Scientist: How does an antibody grip a surface that mixes exposed hydrophobic side chains, bare glycine backbone and charges of both signs? That is the problem posed by this site on lipoate--protein ligase from a Candidatus Bathyarchaeota archaeon.

The target sequence is: MKSFQGISEVKVPGGKLVRVKCAVEGDKISKIQITGDFFTHPEETIQRLEEELTGLEVDNEKIRSKVHEFFQRQECVLIGVGPGDFITAILKAASPQTPE

The starting antibody Fv is: VH: EVQLVESGAEVKKPGASVKVSCKASGYTFTEYLIHWVRQAPGQRLEWMGWIYPGKGVTKYSQKFQDRVTITRDTSASTAYMELSSLRSEDTAIYYCARGLGGRDSYGLRVLHGVSAYWGQGTLVTVSS VL: QSALTQPASVSGSPGQSITISCTGTSSDIGGYDDVSWFQQHPGKAPKLMLYDVSKRPSGVSSRFSGSKSGNTASLTISGLQAEDEADYYCSSQVDKIDSVFGGGTKLTVL

This is the structural model for those sequences.
């Protein structure tokens, strides 16, 4: 029943920036936008990833598995970042933004 | 040793096309970007585009996209840049350059776009 | 297309430090850490000296260092030597569309 929005930025050492905006409703990702100065081909690759993450339960291992499986399955070109950098940014954005 | 060896100098007339080759050795050709960059006499370096030889995917500078075609032959470990509708201002040295590689947070290979290893350059002269 | 601005020339004496600036916008240098620097001697291909603002590839002297502040990147050469006399170009990416280069700076060692 909890809803929130999260934003993250990850600057990859030696690489590019990843930004994630994420809305969580009822423990699930209701909306996610992944942007940055990395390059993808086909150009719809990130849109497809966003579609597969939408509706996914916010769980660290489910998110990691989904992203890993996606990039292992997809015949795509990714320049400037790797799949792990997306995982890092998505987990940060999908987590409650609460300091201790 | 990473080496990029370009084809020899060319003299062309306005309106013609030129195709410059760039033969790579000392690394796995399909795993790194190849950039094309030109330099007119006394002028700055000018990025034209890149190719990822593993998939044949290209990205072109907006300035050149209507006239440049970048291709590759993976069996020959060779990239090509073809520039059409040549003008006198296309007189320049044309370089190919290989990008760097890198690693992500999980240690997997990442393509980096920085032009690290350069060919010797190919002079193309366009004159009537 | 945006271009990066460099001074046309700089000069220094052997042993001194010099700095070459490269000014862009918030859409390139100000927004991203992918600034590179190239050294070019007459008649030779460019050589990568720095990438990602401050990282040196293998074989490049620690006399070469880089930084940025706001929309301006800087290349600093310490312990200036005669062989450092060359043209220097900065480069950055603009929104994944193009790589852009600065106009170049001629370094003279007096």
């Amino acid at each position: 029943m909890k809803s929130f929005q999260g934003i993250s930025e990850v600057k990859v050492p030696g690489g590019k920036l990843v930004r994630v905006k994420c809305a969580v409703e009822g423990d699930k990702i209701s909306k996610i936008q992944i942007t940055g100065d990395f390059f993808t081909h086909p150009e719809e690759t990130i849109q497809r990833l966003e579609e597969e993450l939408t509706g996914l339960e916010v769980d660290n291992e489910k998110i990691r598995s989904k992203v890993h499986e996606f990039f292992q399955r997809q015949e795509c070109v990714l320049i400037g970042v790797g799949p792990g950098d997306f995982i890092t940014a998505i987990l940060k954005a999908a987590s409650p933004q609460t300091p201790e | 040793e990473v080496q990029l060896v370009e084809s020899g100098a060319e003299v062309k007339k306005p309106g013609a096309s030129v195709k410059v080759s760039c033969k790579a050795s000392g690394y796995t050709f399909t795993e790194y970007l190849i950039h094309w960059v030109r330099q007119a006499p006394g002028q700055r370096l000018e990025w034209m585009g890149w190719i990822y030889p593993g998939k044949g995917v290209t990205k072109y500078s907006q300035k050149f996209q209507d006239r440049v075609t970048i291709t590759r032959d993976t069996s020959a470990s060779t990239a090509y840049m073809e520039l059409s509708s040549l003008r006198s201002e296309d007189t320049a040295i044309y370089y190919c350059a290989r990008g760097l590689g890198g690693r992500d947070s999980y240690g997997l290979r990442v393509l980096h776009g920085v032009s690290a290893y350069w060919g010797q350059g190919t002079l193309v002269t366009v004159s009537s | 297309q945006s271009a990066l601005t460099q001074p046309a020339s700089v000069s220094g004496s052997p042993g001194q430090s010099i700095t070459i600036s490269c000014t862009g916008t918030s859409s390139d240098i100000g927004g991203y850490d992918d600034v590179s620097w190239f050294q070019q001697h007459p008649g030779k291909a460019p050589k990568l000296m720095l990438y990602d603002v401050s990282k040196r590839p293998s074989g490049v002297s620690s006399r070469f260092s880089g930084s940025k502040s706001g929309n301006t990147a800087s290349l600093t050469i310490s312990g200036l030597q005669a062989e450092d006399e060359a043209d220097y170009y900065c480069s950055s990416q603009v929104d994944k569309i193009d790589s852009v280069f600065g106009g170049g700076t001629k370094l003279t060692v007096l």

Colleague: All structures here are computed, and every verdict on binding is a prediction from a modeled interface score, not a measurement. Numbering runs sequentially along each chain.

At the start, heavy L33, W50 and L111 gather around target I79, and CDR-H2 covers target F39 and V77. CDR-H3 reaches the helix at target G84, while the light chain meets target G14, K16 and D37. Each variant is compared with the parent sequence, the best design so far.

Scientist: What do heavy V57Y and K59T do together in CDR-H2?

Colleague: Predicted affinity falls. Heavy V57 lies against target H41 and V77; tyrosine keeps H41 but trades V77 for P42. The short threonine at heavy 59 only grazes target F39, where lysine rests firmly. Heavy L111 gains a backbone hydrogen bond to target L78, but the weakened hydrophobic cover may matter more.

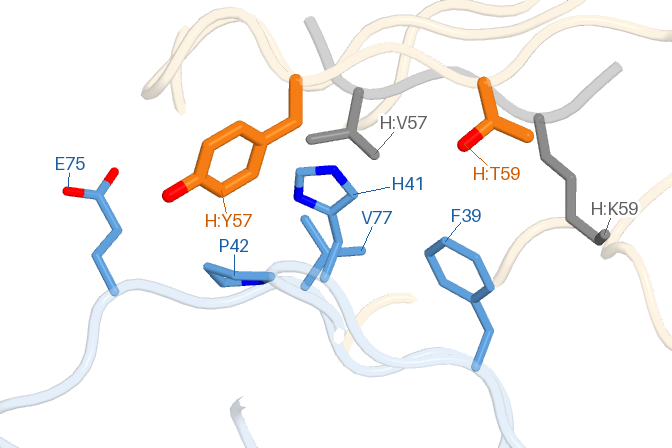
Heavy V57Y and K59T near target F39, H41, P42 and V77, with old side chains gray, new ones orange and target residues blue. Dashes in these pictures mark polar contacts in a single prediction; only those that persist from model to model count as bonds in the text.

Scientist: And heavy V57S alone?

Colleague: It scores below the parent sequence, and the model cannot place it reliably. Serine is smaller and more polar than valine, so it probably covers target H41 and V77 poorly.

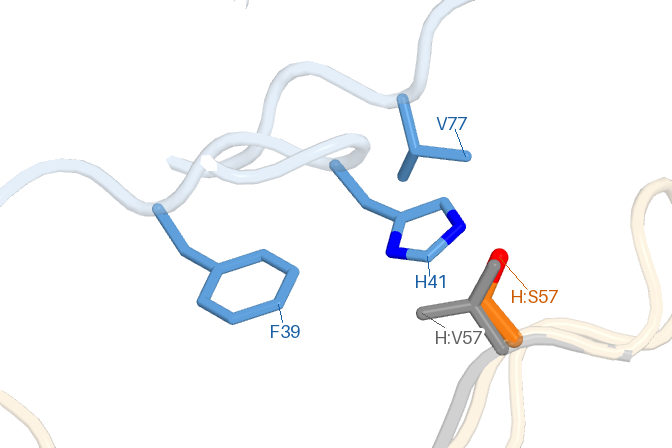
Heavy V57S overlaid on the parent pose, beside target F39, H41 and V77.

Scientist: What about heavy Y106R in CDR-H3 with light Y32W in CDR-L1?

Colleague: The pair is predicted to be very damaging, and its pose is uncertain. In the parent sequence, heavy Y106 touches target G84 and I87, and light Y32 touches target D37. Arginine could be repelled by nearby target R64, or tryptophan could be too bulky.

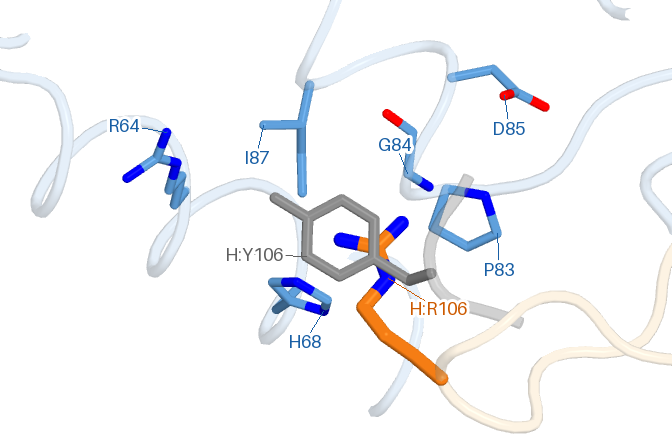
Heavy Y106R overlaid on the parent pose, near target R64, H68, G84 and I87.

Scientist: How does heavy L111Y in CDR-H3 fare with light K55E in CDR-L2?

Colleague: Predicted affinity is about level, so the parent sequence stays. Tyrosine keeps the backbone hydrogen bond to target G80, which needs no particular side chain, but loses leucine's packing on target I79. Light 55 gives up a faint touch on target G14. Possibly in compensation, heavy H112 meets target G15, light Y51 meets target G14, and light D52 forms a salt bridge with target K11.

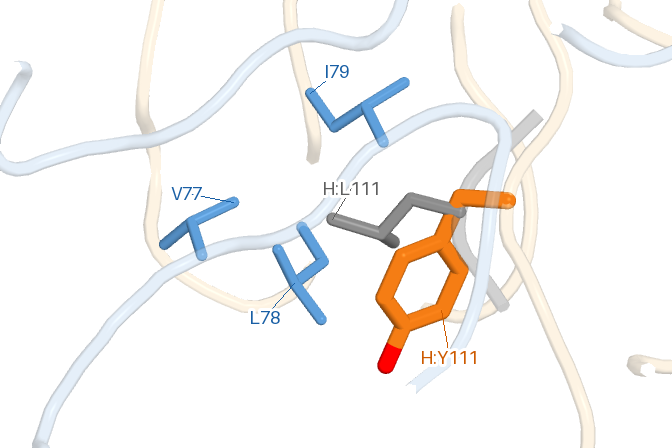
Heavy L111Y beside target V77, L78 and I79.

Scientist: Suppose CDR-H3 takes heavy Y106F and V110I.

Colleague: They are predicted to be tolerated, with no real gain, and are not kept. Phenylalanine retains target G84 and I87 and adds R64, suggesting that the tyrosine hydroxyl is dispensable. Isoleucine presses on target V81 and G82, which valine only brushes. The extra contact does not translate into a higher score.

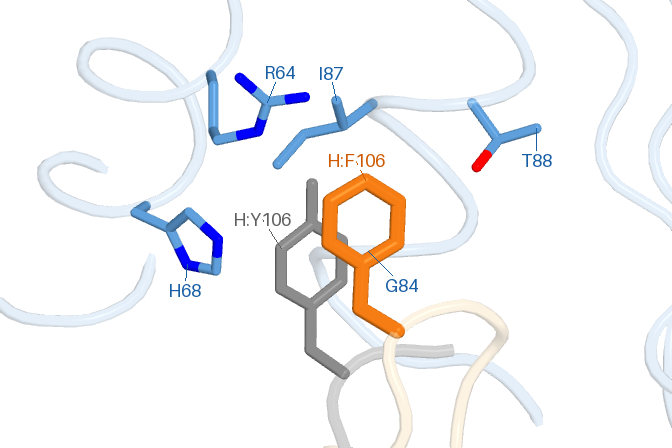
Heavy Y106F among target R64, H68, G84 and I87.

Scientist: What happens with light D34E in CDR-L1 and light D52K in CDR-L2?

Colleague: That variant is predicted to bind worse. Light D34 has a salt bridge to target K16, whereas the longer glutamate scarcely reaches K16 or G14, so keeping the charge does not preserve the bridge. Lysine at light 52 still touches target G14, but brings positive charge to a region already bearing lysines. Either edit could be responsible.

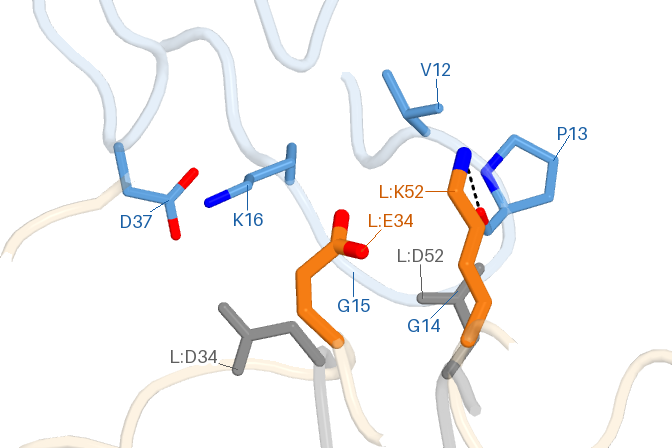
Light D34E and D52K near target G14, K16 and D37.

Scientist: And heavy K55G in CDR-H2 with heavy D104N in CDR-H3?

Colleague: Predicted affinity falls sharply, and no dependable pose emerges. Glycine removes the side chain that forms a salt bridge with target E75 and leans on target V77. Heavy D104 hydrogen-bonds to the backbone of target G84; a negative charge often suits the start of a helix, and asparagine lacks it. The two effects cannot be separated.

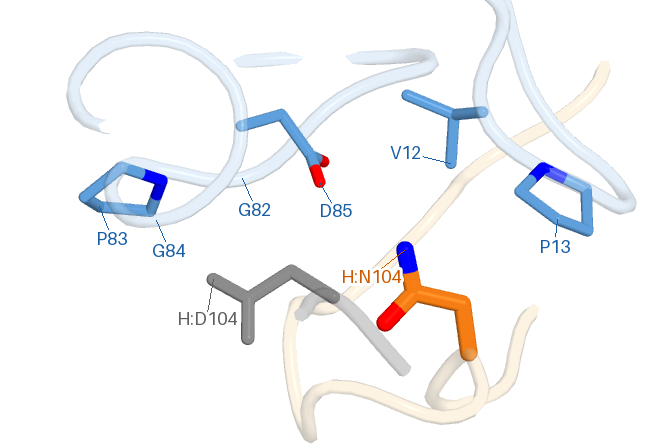
Heavy D104N overlaid on the parent pose, by target G82, P83, G84 and D85.

Scientist: What about heavy G113F in CDR-H3 with light K96G in CDR-L3?

Colleague: This variant is superior by the score and becomes the parent sequence. Glycine at heavy 113 makes no lasting contact, while phenylalanine lies against target K16 and I79. Light 96 loses its hydrogen bond to the target G36 backbone and its packing on D37, now just skimming D37 and K16. The ring plausibly fills empty space, though removing a lysine near target K16 might also help.

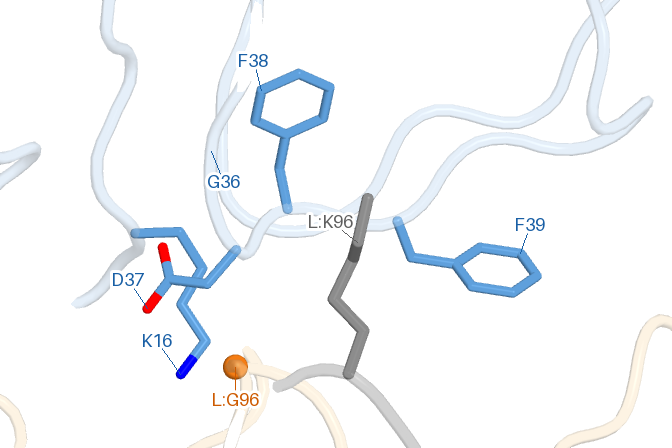
Light K96G near target K16, G36, D37 and F39.

Scientist: How do heavy L108A in CDR-H3 and light D95Y in CDR-L3 fare?

Colleague: They score far below the parent sequence, and the pose shifts. Heavy L108 hardly touches target H68, whereas alanine settles against target F71 and P83. Light 95 has no stable contact either way. New contacts form with target Q72, V77 and L78, but heavy D104 loses target G82 and its G84 hydrogen bond, and heavy Y106 leaves G84 too. Residues with little contact may still help position a loop.

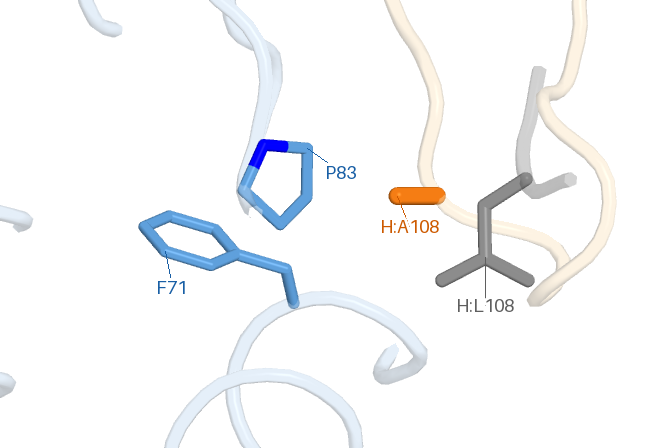
Heavy L108A by target F71 and P83, with the old binder overlaid on the new pose.

Scientist: And heavy V110P in CDR-H3 with light D34S in CDR-L1?

Colleague: The variant is predicted to bind much worse, with its placement unresolved. Heavy V110 rests on target V81, and proline could distort the backbone next to heavy L111's hydrogen bond. Light D34, though close to the like-charged target D37, bridges both target K11 and K16 in this parent sequence. Neutral serine cannot form those salt bridges.

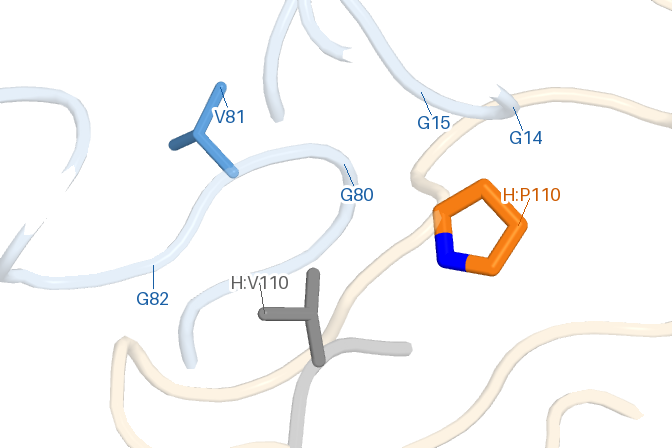
Heavy V110P overlaid on the parent pose, near target G80, V81 and G82.

Scientist: What of heavy Y52D in CDR-H2 with light Y51I in the framework?

Colleague: Together they are predicted to be severely damaging, and the model finds no convincing arrangement. Heavy Y52 covers target V77, a poor neighbor for a charged aspartate. Light Y51 lies on target G14, whose bare backbone may suit a flat ring more than branched isoleucine.

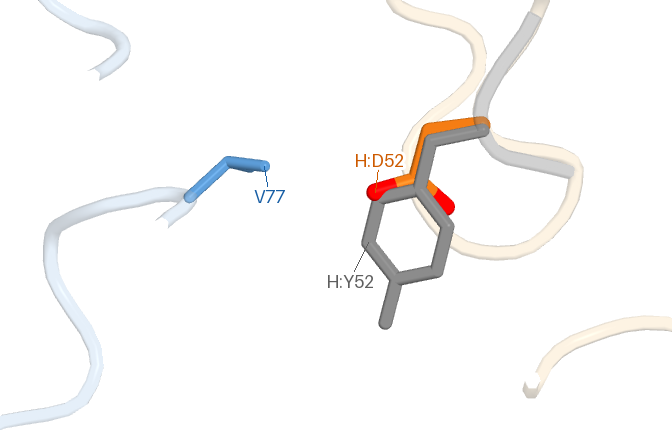
Heavy Y52D overlaid on the parent pose, beside target V77.

Scientist: Suppose heavy Y106I is paired with light D52L.

Colleague: That is far inferior by the score, with no trustworthy pose. Isoleucine replaces the ring lying on target G84 and I87. Light D52 now has a salt bridge with target K11, a hydrogen bond to the G14 backbone and packing on P13. Leucine's side chain can make neither polar bond, which could explain the drop without implicating heavy 106.

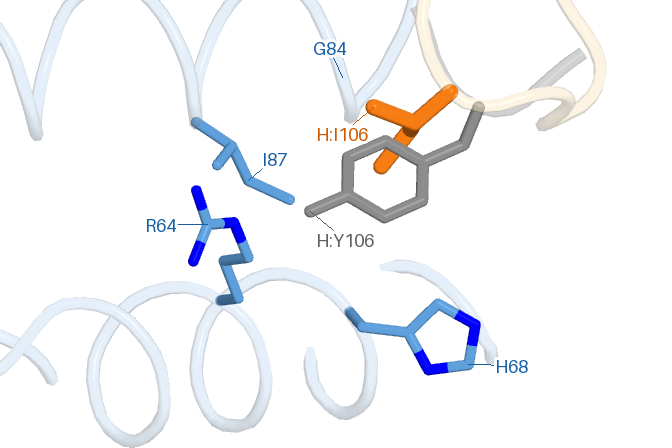
Heavy Y106I near target R64, H68, G84 and I87.

Scientist: And heavy Y106D alone?

Colleague: Predicted affinity rises, and this becomes the parent sequence. Aspartate gives up target I87 but keeps G84, gaining a salt bridge with target R64 and a hydrogen bond to H68. Elsewhere, heavy S105 bonds to target T88, heavy H112 meets target G80, and the light D33 backbone bonds to target K11. This spot apparently accepts a ring but favors a charge complementary to R64.

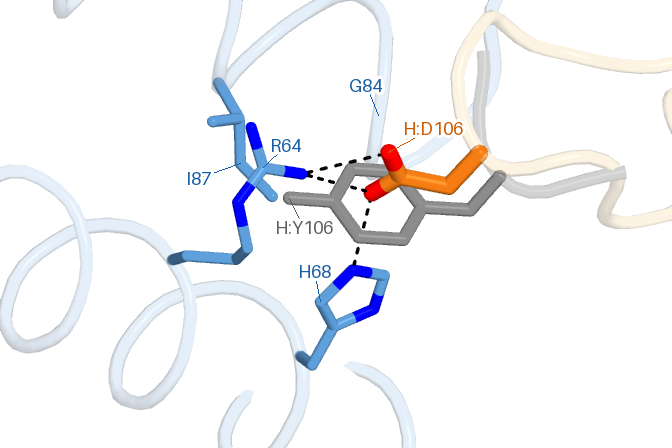
Heavy Y106D among target R64, H68, G84 and I87.

Scientist: What does light G96Y do by itself in CDR-L3?

Colleague: It is predicted to bind worse. Glycine makes only a glancing contact with target D37, while tyrosine packs against target F39. That added contact does not explain the loss; perhaps the loop benefits from glycine's flexibility or small size.

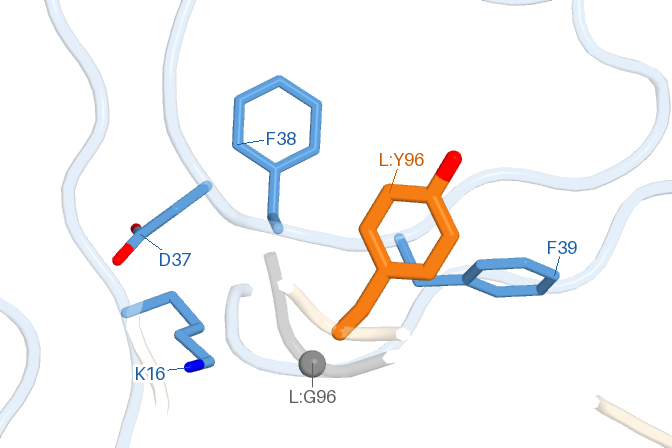
Light G96Y near target K16, D37 and F39.

Scientist: How about heavy H112L in CDR-H3 with light D33E in CDR-L1?

Colleague: The pair is predicted to be advantageous and is carried forward. Leucine keeps histidine's contacts with target G14 and G80 but drops G15. Glutamate retains the backbone hydrogen bond to target K11 and adds packing against it. Light D95 gains a backbone bond with target D37, although heavy D104 now sits near the like-charged target D85. A closer fit is plausible, but neither edit can take sole credit.

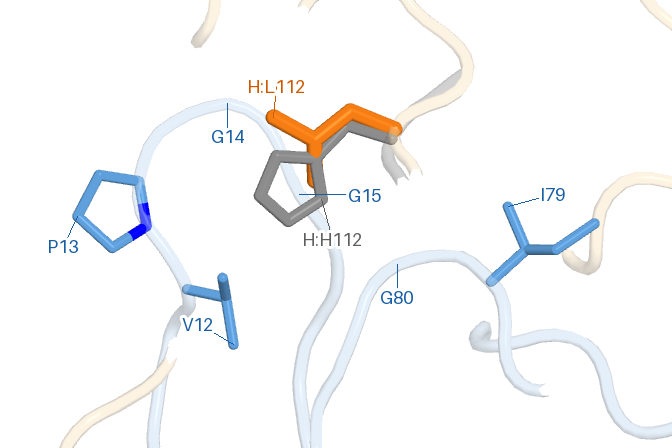
Heavy H112L beside target G14, G15 and G80.

Scientist: And heavy L112Y alone?

Colleague: Predicted affinity falls steeply. Tyrosine adds target V12 and G15 to leucine's G14 and G80, while heavy D106 packs on target H68 and light I97 on target F39. However, backbone hydrogen bonds vanish between light Q93 and target K16, and between light D95 and target D37. The large ring may wedge the light chain out of position.

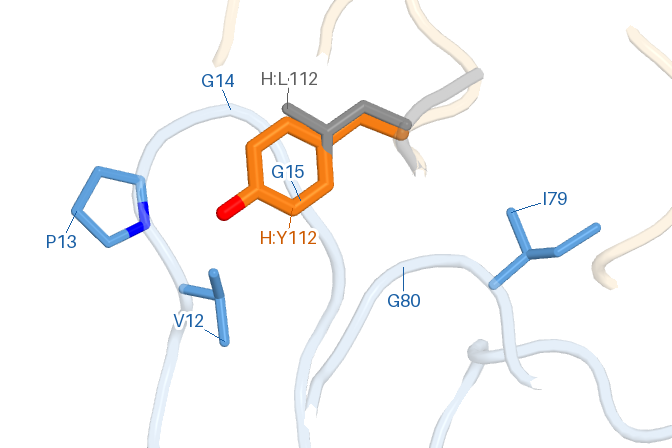
Heavy L112Y among target V12, G14, G15 and G80.

Scientist: What happens with heavy D104A in CDR-H3 and light G31Q in CDR-L1?

Colleague: They score far below the parent sequence. Alanine removes the like-charge pairing with target D85, but loses the hydrogen bond to target G84 and most contact with G82. Heavy D106 also loses its salt bridge to target R64. Glutamine keeps light 31's backbone bond to target R19 and adds another hydrogen bond to it. A loosened hold on the helices is the likelier cause, though the edits are not isolated.

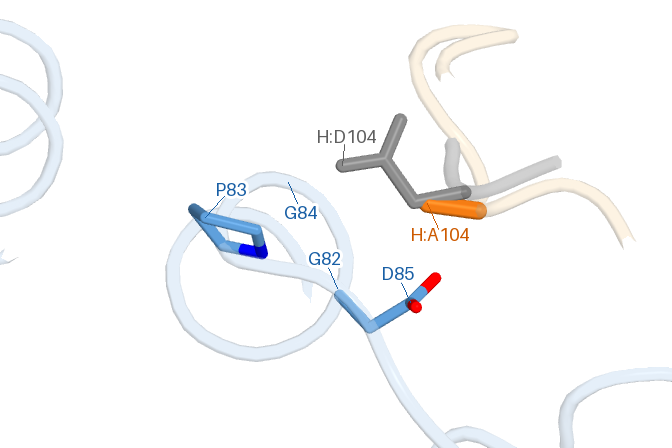
Heavy D104A near target G82, P83, G84 and D85.

Scientist: Which design is best overall?

Colleague: The one carrying heavy Y106D, H112L and G113F with light D33E and K96G. It is predicted to bind far better than the start, with a confidently modeled interface.

Its sequence is: VH: EVQLVESGAEVKKPGASVKVSCKASGYTFTEYLIHWVRQAPGQRLEWMGWIYPGKGVTKYSQKFQDRVTITRDTSASTAYMELSSLRSEDTAIYYCARGLGGRDSDGLRVLLFVSAYWGQGTLVTVSS VL: QSALTQPASVSGSPGQSITISCTGTSSDIGGYEDVSWFQQHPGKAPKLMLYDVSKRPSGVSSRFSGSKSGNTASLTISGLQAEDEADYYCSSQVDGIDSVFGGGTKLTVL

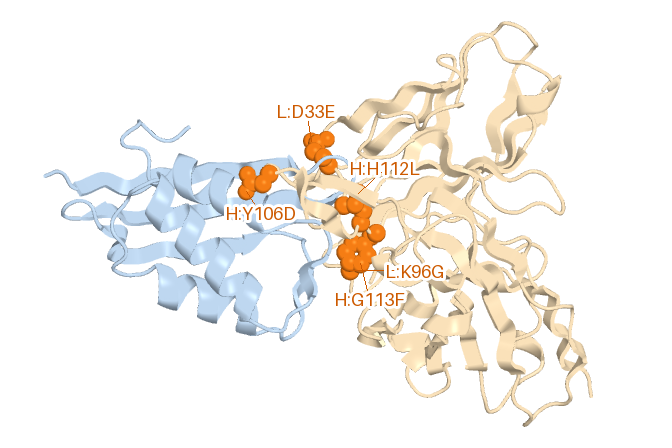
The whole final complex, with the target pale blue, the binder pale orange and side chains that differ from the start as orange spheres.

Scientist: So what does this target want from a binder?

Colleague: The predictions favor hydrophobic cover over target F39, V77 and I79, supplied by heavy L33, W50, Y52, V57, L111 and F113 and the long side chain of heavy K59. Along the target's glycines, they favor heavy L111's backbone bond to G80, a moderately sized leucine at heavy 112 and the ring of light Y51.

Around that core, they favor well-placed acids: heavy D106 for target R64, heavy D104 for the target G84 backbone, light D34 for target K16 and light D52 for target K11. Of these, only heavy D106 is supported by a single edit.

They disfavor serine at heavy 57 and tyrosine at heavy 112 or light 96. Less certainly, they argue against proline at heavy 110 and positive charge facing the target's lysines or R64. Added contacts are not enough, especially when they cost existing backbone hydrogen bonds or salt bridges.